# Mutating an antibody Fv against a NifU N-terminal domain protein

The target was the NIF system FeS cluster assembly NifU N-terminal domain-containing protein.

Target sequence: MYSPEVLDHFQAPRNVGEIADADAIGEVGNPISGNNIKLYLKIDDERITDARFRTFGCAASIAASSKLTEIIIGQTLEDAQQIQNDTVAEALGGLPPTKMHCSAMAADGVHTAVENYRKRQGLS

Starting Fv, numbered sequentially along each chain: VH: QVQLVQSGAEVKKPGASVKVSCKASGYTFTDYYLNWVRQATGQGLEWMGWIDPYNGDTGYAQKFQGRVTMTRNTSISTAYMELSSLRSEDTAVYYCARTLGTGSEFSFPYWGQGTTVTVSS VL: QSVLTQPPSVSAAPGQKVTISCSGSSSNIGLGEVSWYQQLPGTAPKLLIYDDDLRASGIPDRFSGSKSGTSATLGITGLQTGDEADYYCGTRDLSGDLYGVFGGGTKLTVL

All structures and binding changes described here were predicted by a computational model, and none was observed in an experiment.

## The loops around target Phe56

The first variant combined heavy Y33W+S104G with light L98I. Heavy Tyr33, in CDR-H1, only grazed target Arg54 and Thr55. Heavy Ser104, in CDR-H3, lay against target Phe56, and light Leu98, in CDR-L3, had no lasting contact. With these mutations, the binder was predicted to engage the target more strongly, and the variant became the parent.

Heavy Trp33 and light Ile98 now both pressed against target Phe56, while heavy Gly104 just brushed that part of the target. Nearby, heavy Tyr32 gained a hydrogen bond to the backbone of target Gln11, and heavy Tyr54 met target Gly17 and bonded to the backbone of target Glu18. Removing the serine side chain may have let the exposed phenyl ring settle against more hydrophobic partners, although no mutation was tested alone.

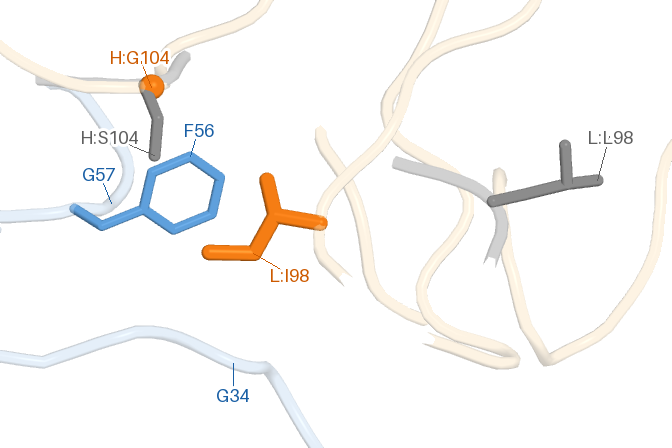
Heavy S104G and light L98I are shown by target Gly34, Phe56 and Gly57, with old side chains in gray, new ones in orange and target residues in blue. The close-ups each come from a single predicted structure, whose polar contacts are dashed; the description keeps to bonds found in a majority of the models.

Next came heavy D52E+T102F+G104V. In the parent, heavy Asp52 formed a salt bridge with target Arg54, heavy Thr102 nestled among target Pro13, Val16, Phe53 and Ile62, and heavy Gly104 skimmed target Thr55, Phe56 and Gly57. Our model suggested that these mutations greatly hindered recognition, so the parent was kept.

The variant could not be placed reliably on the target, leaving no new contacts to interpret. A rigid phenyl ring and a branched valine may have crowded CDR-H3 where it ran close to the target, and the longer glutamate may have fitted the salt bridge poorly.

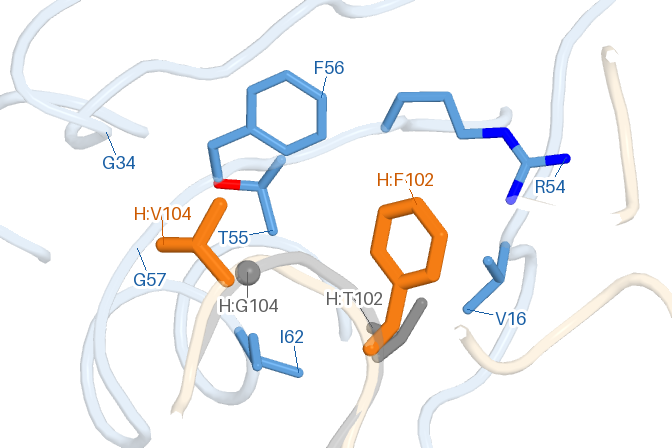
Heavy T102F and G104V are shown among target Val16, Arg54, Thr55, Phe56, Gly57 and Ile62.

Heavy T102K+G104A with light L31W changed the same threonine in its hydrophobic patch and the same glycine beside target Phe56. Light Leu31, in CDR-L1, made only glancing contact with target Ile32. The predicted change in binding was a large decrease, and the parent stayed.

Again no dependable complex emerged. Burying a lysine's charge among nonpolar side chains is costly, which offered one explanation, but the added alanine methyl or the bulky tryptophan could also have contributed.

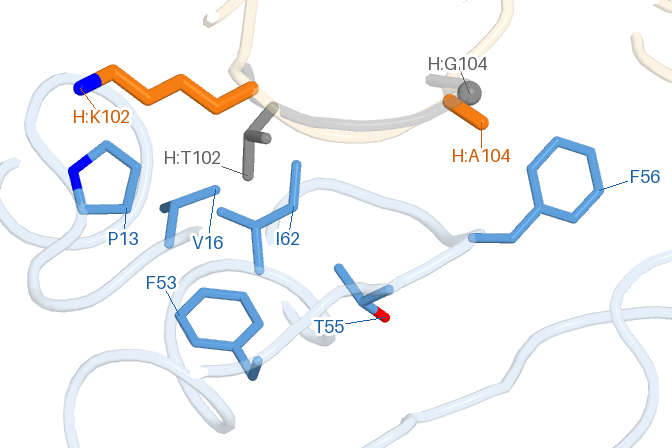
Heavy T102K and G104A are shown with target Pro13, Val16, Phe53, Thr55, Phe56 and Ile62.

## The light chain side of the interface

Another variant joined heavy G104T to light Y50H+R92L. Heavy Gly104 lay lightly along the target, while light Tyr50, a framework residue, rested on target Phe10. Light Arg92 hydrogen-bonded to target Asn35 and leaned on target Phe56. Once the binder took on these mutations, its engagement was expected to be severely impaired, and they were dropped.

The model gave no trustworthy binding arrangement. Leucine could not reproduce the arginine's hydrogen bond, and histidine offered a smaller, more polar ring than tyrosine. This variant also shared a side chain at heavy position 104 with the previous two, which suggested a need for glycine there without proving it.

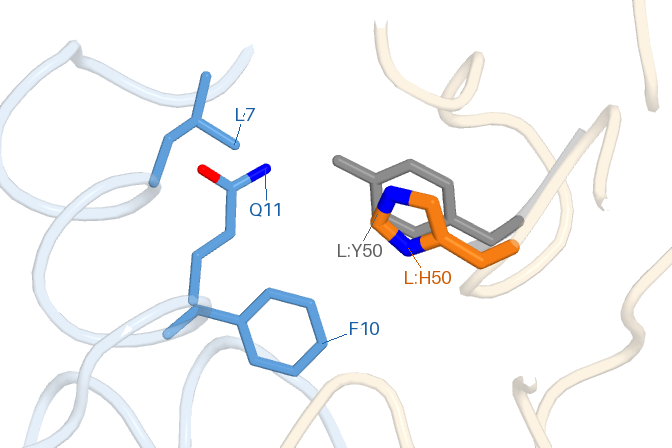
Light Y50H is shown next to target Leu7, Phe10 and Gln11.

Light G30E+L94V+D97G altered the edge of the interface. Light Leu94 touched target Ser33, whereas light Gly30 and Asp97 had no consistent partner on the target. The model indicated enhanced recognition, and this variant became the parent.

Light Val94 still touched target Ser33, and light Glu30 and Gly97 formed no stable contacts. The contacts therefore did not explain the gain. A change in loop shape or local charge was possible.

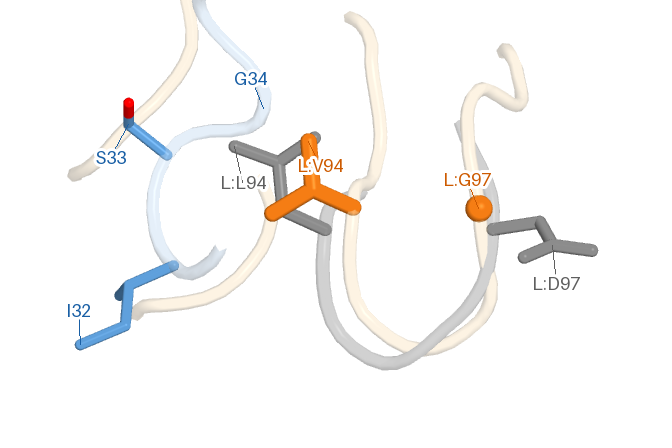
Light L94V and D97G are shown with target Ile32, Ser33 and Gly34.

## Target Arg54 and the neighbouring hydrophobic patch

Heavy D31N+D52G+N55F removed two negative charges. Heavy Asp31 had rested against target Val16, heavy Asp52 had paired with target Arg54, and heavy Asn55 had grazed target Glu18 and Arg54. The computed effect on binding was a steep decrease, so the parent was retained.

Heavy Asn31 kept the contact with target Val16 and hydrogen-bonded to target Arg54. Heavy Phe55 lay against target Glu18, and heavy Gly52 lost touch with the target. The backbone hydrogen bonds made by heavy Tyr32 and Tyr54 disappeared, as did the contact with target Gly17. Plausibly, a neutral amide was a poor substitute for an acidic partner to the arginine.

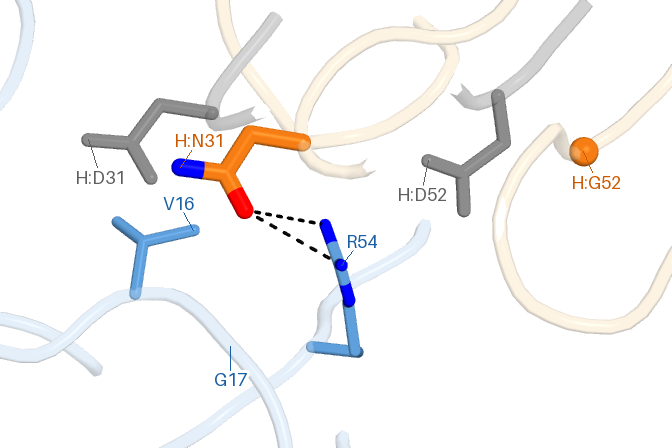
Heavy D31N and D52G are shown near target Val16, Gly17 and Arg54.

Heavy T102L was then tried alone. In the current parent, heavy Thr102 contacted target Pro13 and Ile62. With leucine in its place, predicted engagement was roughly preserved, and the parent was not replaced.

Heavy Leu102 additionally reached target Val16 and Phe53, and heavy Gly103 formed a backbone-to-backbone hydrogen bond with target Gly57. However, heavy Tyr32 and Leu100 lost their interactions with target Gln11, and heavy Tyr54 left target Gly17. Better filling of the patch seemed to be offset by losses around it.

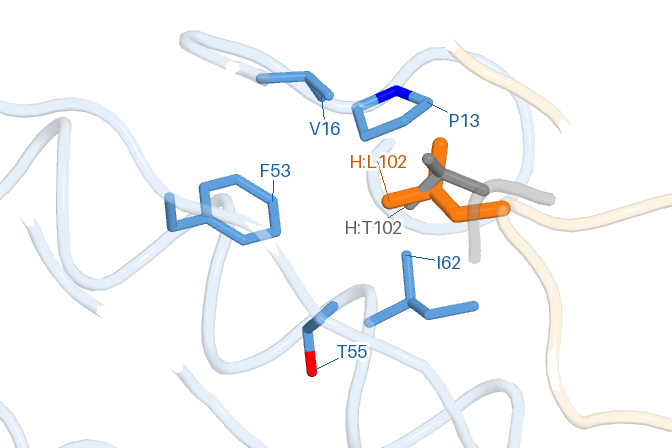
Heavy T102L is shown among target Pro13, Val16, Phe53, Thr55 and Ile62.

Heavy D52T+T102L again replaced the threonine touching target Pro13 and Ile62, along with the aspartate paired with target Arg54. Our model suggested that this combination improved recognition, and both mutations were carried forward.

Heavy Leu102 and Gly103 made the same contacts as in the single mutant. Heavy Thr52 had no persistent contact, but target Arg54 found new partners in a salt bridge with heavy Asp31 and a hydrogen bond with the backbone of heavy Thr30. Since leucine alone had made little difference, heavy D52T appeared to help, at least alongside it, perhaps by letting the arginine pair with CDR-H1.

Heavy Tyr32 and Tyr54 lost the same interactions as in heavy D31N+D52G+N55F, so those losses alone were unlikely to explain that variant's decline. A more telling difference may have been that heavy Asp31 remained available here.

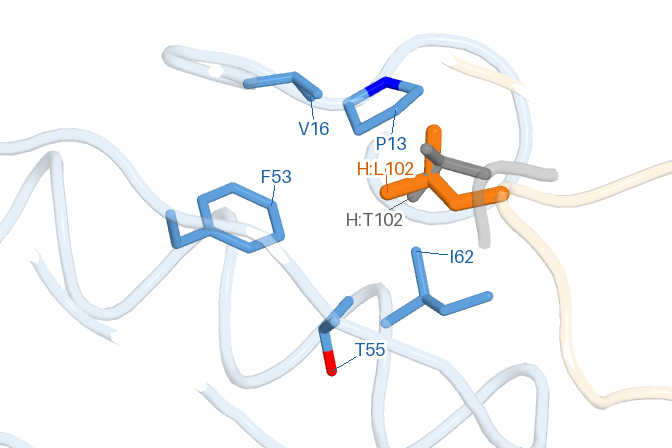
Heavy T102L, from the double mutant, is shown with target Pro13, Val16, Phe53, Thr55 and Ile62.

## The rings facing target Phe10 and Glu18

Light Y50W exchanged the framework tyrosine that rested on target Phe10. The predicted change in binding was an increase, and the variant became the parent.

Light Trp50 kept that contact and extended to target Leu7. These target residues lay about a helical turn apart, and the larger indole probably covered their shared hydrophobic face more fully. As the only mutation, it could be credited with the gain.

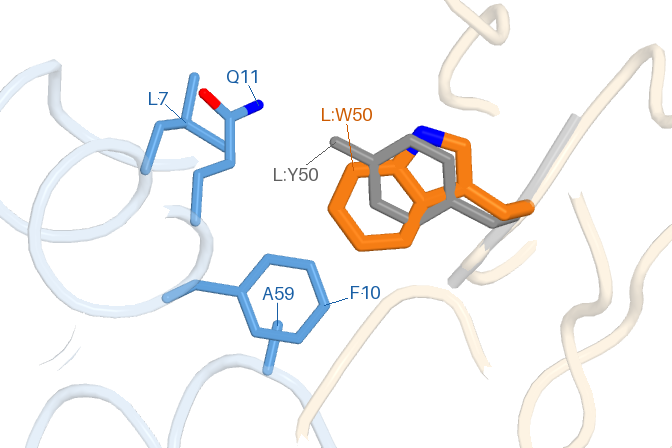
Light Y50W is shown beside target Leu7, Phe10, Gln11 and Ala59.

Heavy Y54D replaced the CDR-H2 ring that lay across target Glu18 and Arg54. With aspartate there, the binder's engagement was predicted to be greatly impaired, and the tyrosine was kept.

Heavy Asp54 did form a salt bridge with target Arg54, but the ring's packing was gone and heavy Thr30 lost its bond to that arginine. Heavy Asp31 also parted from target Val16, and light Trp50 from target Leu7. The new charge pair apparently could not make up for a broad aromatic surface, and target Glu18 may have repelled the added acid.

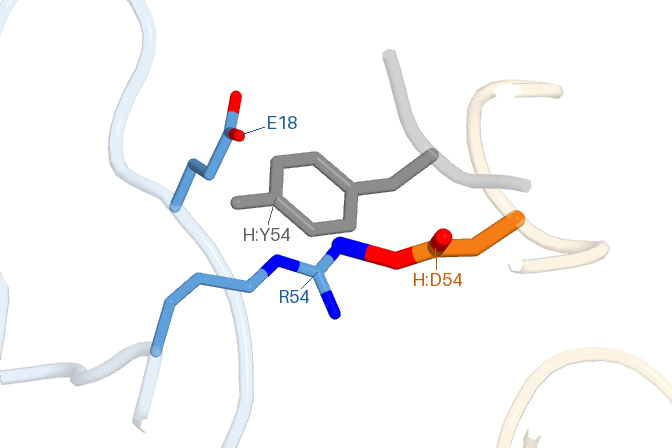
Heavy Y54D is shown with target Glu18 and Arg54.

## CDR-H3 and the surface near target Tyr2 and Lys99

Heavy D31Q+L102Y was combined with light D51Y. Heavy Asp31 touched target Val16 and paired with target Arg54, heavy Leu102 filled the hydrophobic patch, and light Asp51 both contacted and hydrogen-bonded to target Tyr2. The model pointed to much poorer recognition, and the parent stood.

No reliable structure of the complex was obtained. Tyrosine at heavy position 102 may have been too large, like phenylalanine earlier, but the removal of aspartates with specific polar partners was an equally reasonable cause.

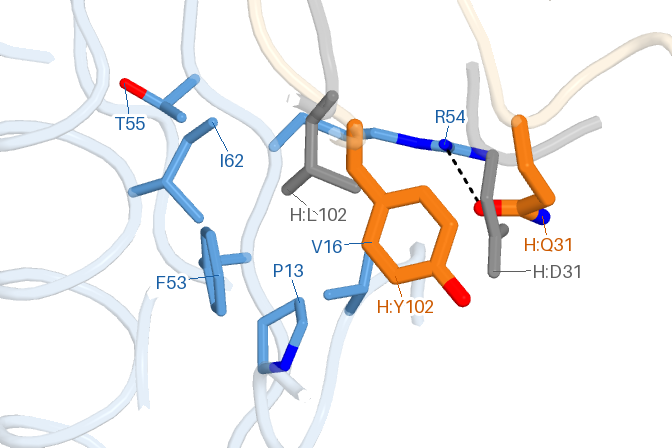
Heavy L102Y and D31Q are shown with target Pro13, Val16, Phe53, Arg54, Thr55 and Ile62.

Heavy L100F+G101R with light E33Y introduced larger side chains throughout. Heavy Leu100 sat against target Phe10, and heavy Gly101 brushed target Phe10 and Ile62. Light Glu33 touched target Cys58 and formed a salt bridge with target Lys99. Computed binding showed a large decrease, and the mutations were discarded.

The binder's position on the target was too uncertain to read contacts from. The extra bulk may have kept CDR-H3 from seating, and tyrosine could not supply the charge that had matched the target lysine.

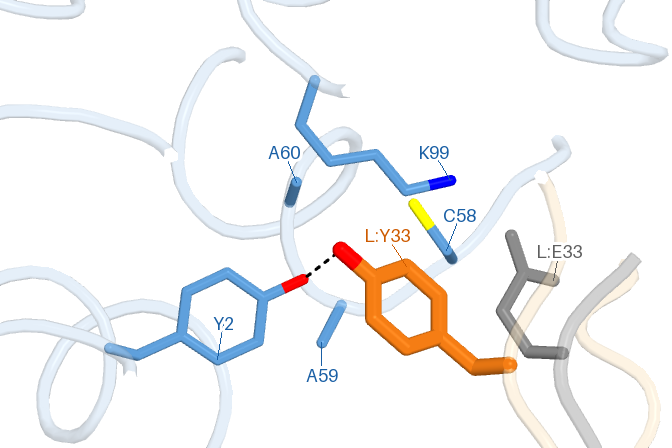
Light E33Y is shown near target Tyr2, Cys58, Ala59, Ala60 and Lys99.

## CDR-L3 at target Asn35

Light L54V+R92A shortened light Leu54, which rested on target Tyr2, and light Arg92, which hydrogen-bonded to target Asn35. A binder carrying both mutations was expected to engage the target less well, so the parent remained.

Neither light Val54 nor light Ala92 held a contact. Both were probably too short to reach their former partners, although the cost could not be divided between them.

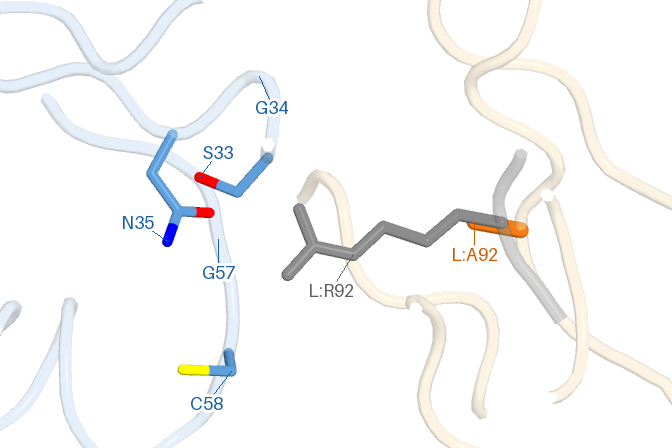
Light R92A is shown with target Ser33, Gly34, Asn35, Gly57 and Cys58.

Heavy T30W+Y32L was paired with light R92Y. The backbone of heavy Thr30 bonded to target Arg54, heavy Tyr32 grazed target Gln11 and Pro13, and light Arg92 bonded to target Asn35. Our model suggested that recognition was strongly hindered, and the variant was not adopted.

Light Tyr92 lay against target Phe56 but lacked the bond to target Asn35. Heavy Trp30 scarcely reached target Arg54, and heavy Leu32 had no lasting contact. Heavy Asp31 also lost target Val16, and light Trp50 lost target Leu7. The new aromatic contact seemingly did not repay the hydrogen bonds and packing given up.

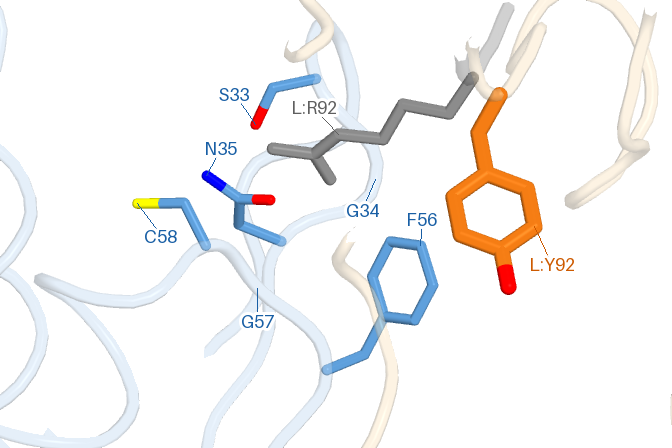
Light R92Y is shown with target Ser33, Gly34, Asn35, Phe56, Gly57 and Cys58.

## The whole interface

The best design was the parent established by light Y50W. It carried heavy Y33W+D52T+T102L+S104G and light G30E+Y50W+L94V+D97G+L98I. It was predicted to bind far better than the starting Fv, and its interface was modelled with confidence.

Final sequence: VH: QVQLVQSGAEVKKPGASVKVSCKASGYTFTDYWLNWVRQATGQGLEWMGWITPYNGDTGYAQKFQGRVTMTRNTSISTAYMELSSLRSEDTAVYYCARTLGLGGEFSFPYWGQGTTVTVSS VL: QSVLTQPPSVSAAPGQKVTISCSGSSSNIELGEVSWYQQLPGTAPKLLIWDDDLRASGIPDRFSGSKSGTSATLGITGLQTGDEADYYCGTRDVSGGIYGVFGGGTKLTVL

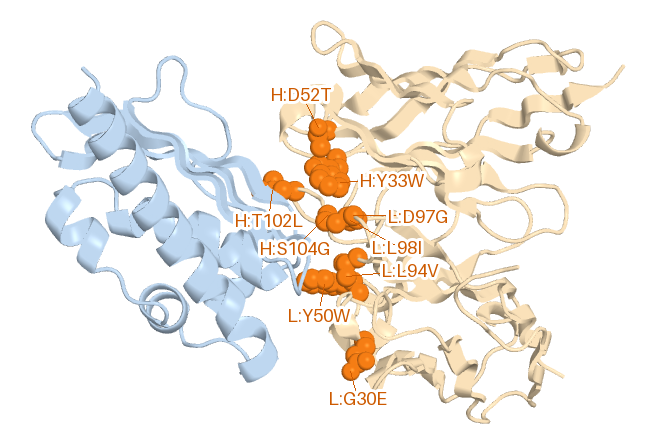
The final complex is shown with the target in pale blue, the binder in pale orange and the side chains that differ from the start as orange spheres.

The predictions favored hydrophobic side chains sized to each part of the target. The clearest case was tryptophan at light position 50, covering target Leu7 and sharing target Phe10 with heavy Leu100. Heavy Trp33 and light Ile98 met target Phe56, in combination with glycine at heavy position 104. The patch of target Pro13, Val16, Phe53 and Ile62 accepted threonine or leucine at heavy position 102, with leucine accompanied by a backbone bond from heavy Gly103 to target Gly57.

Around these contacts, the predictions favored specific polar partners. Target Arg54 was best served by an aspartate and an aromatic ring, supplied by heavy Asp31 and Tyr54 when heavy position 52 was threonine. The better designs also kept light Glu33 at target Lys99, light Arg92 at target Asn35, and light Asp51 and Leu54 at target Tyr2.

The predictions argued against trading the ring of heavy Tyr54 for an acid. On the less certain evidence of combined mutations, they also disfavored aromatic or positively charged residues at heavy positions 100 to 102, restoring a side chain at heavy position 104, leaving target Arg54 without an acidic partner, and removing the light chain's polar contacts.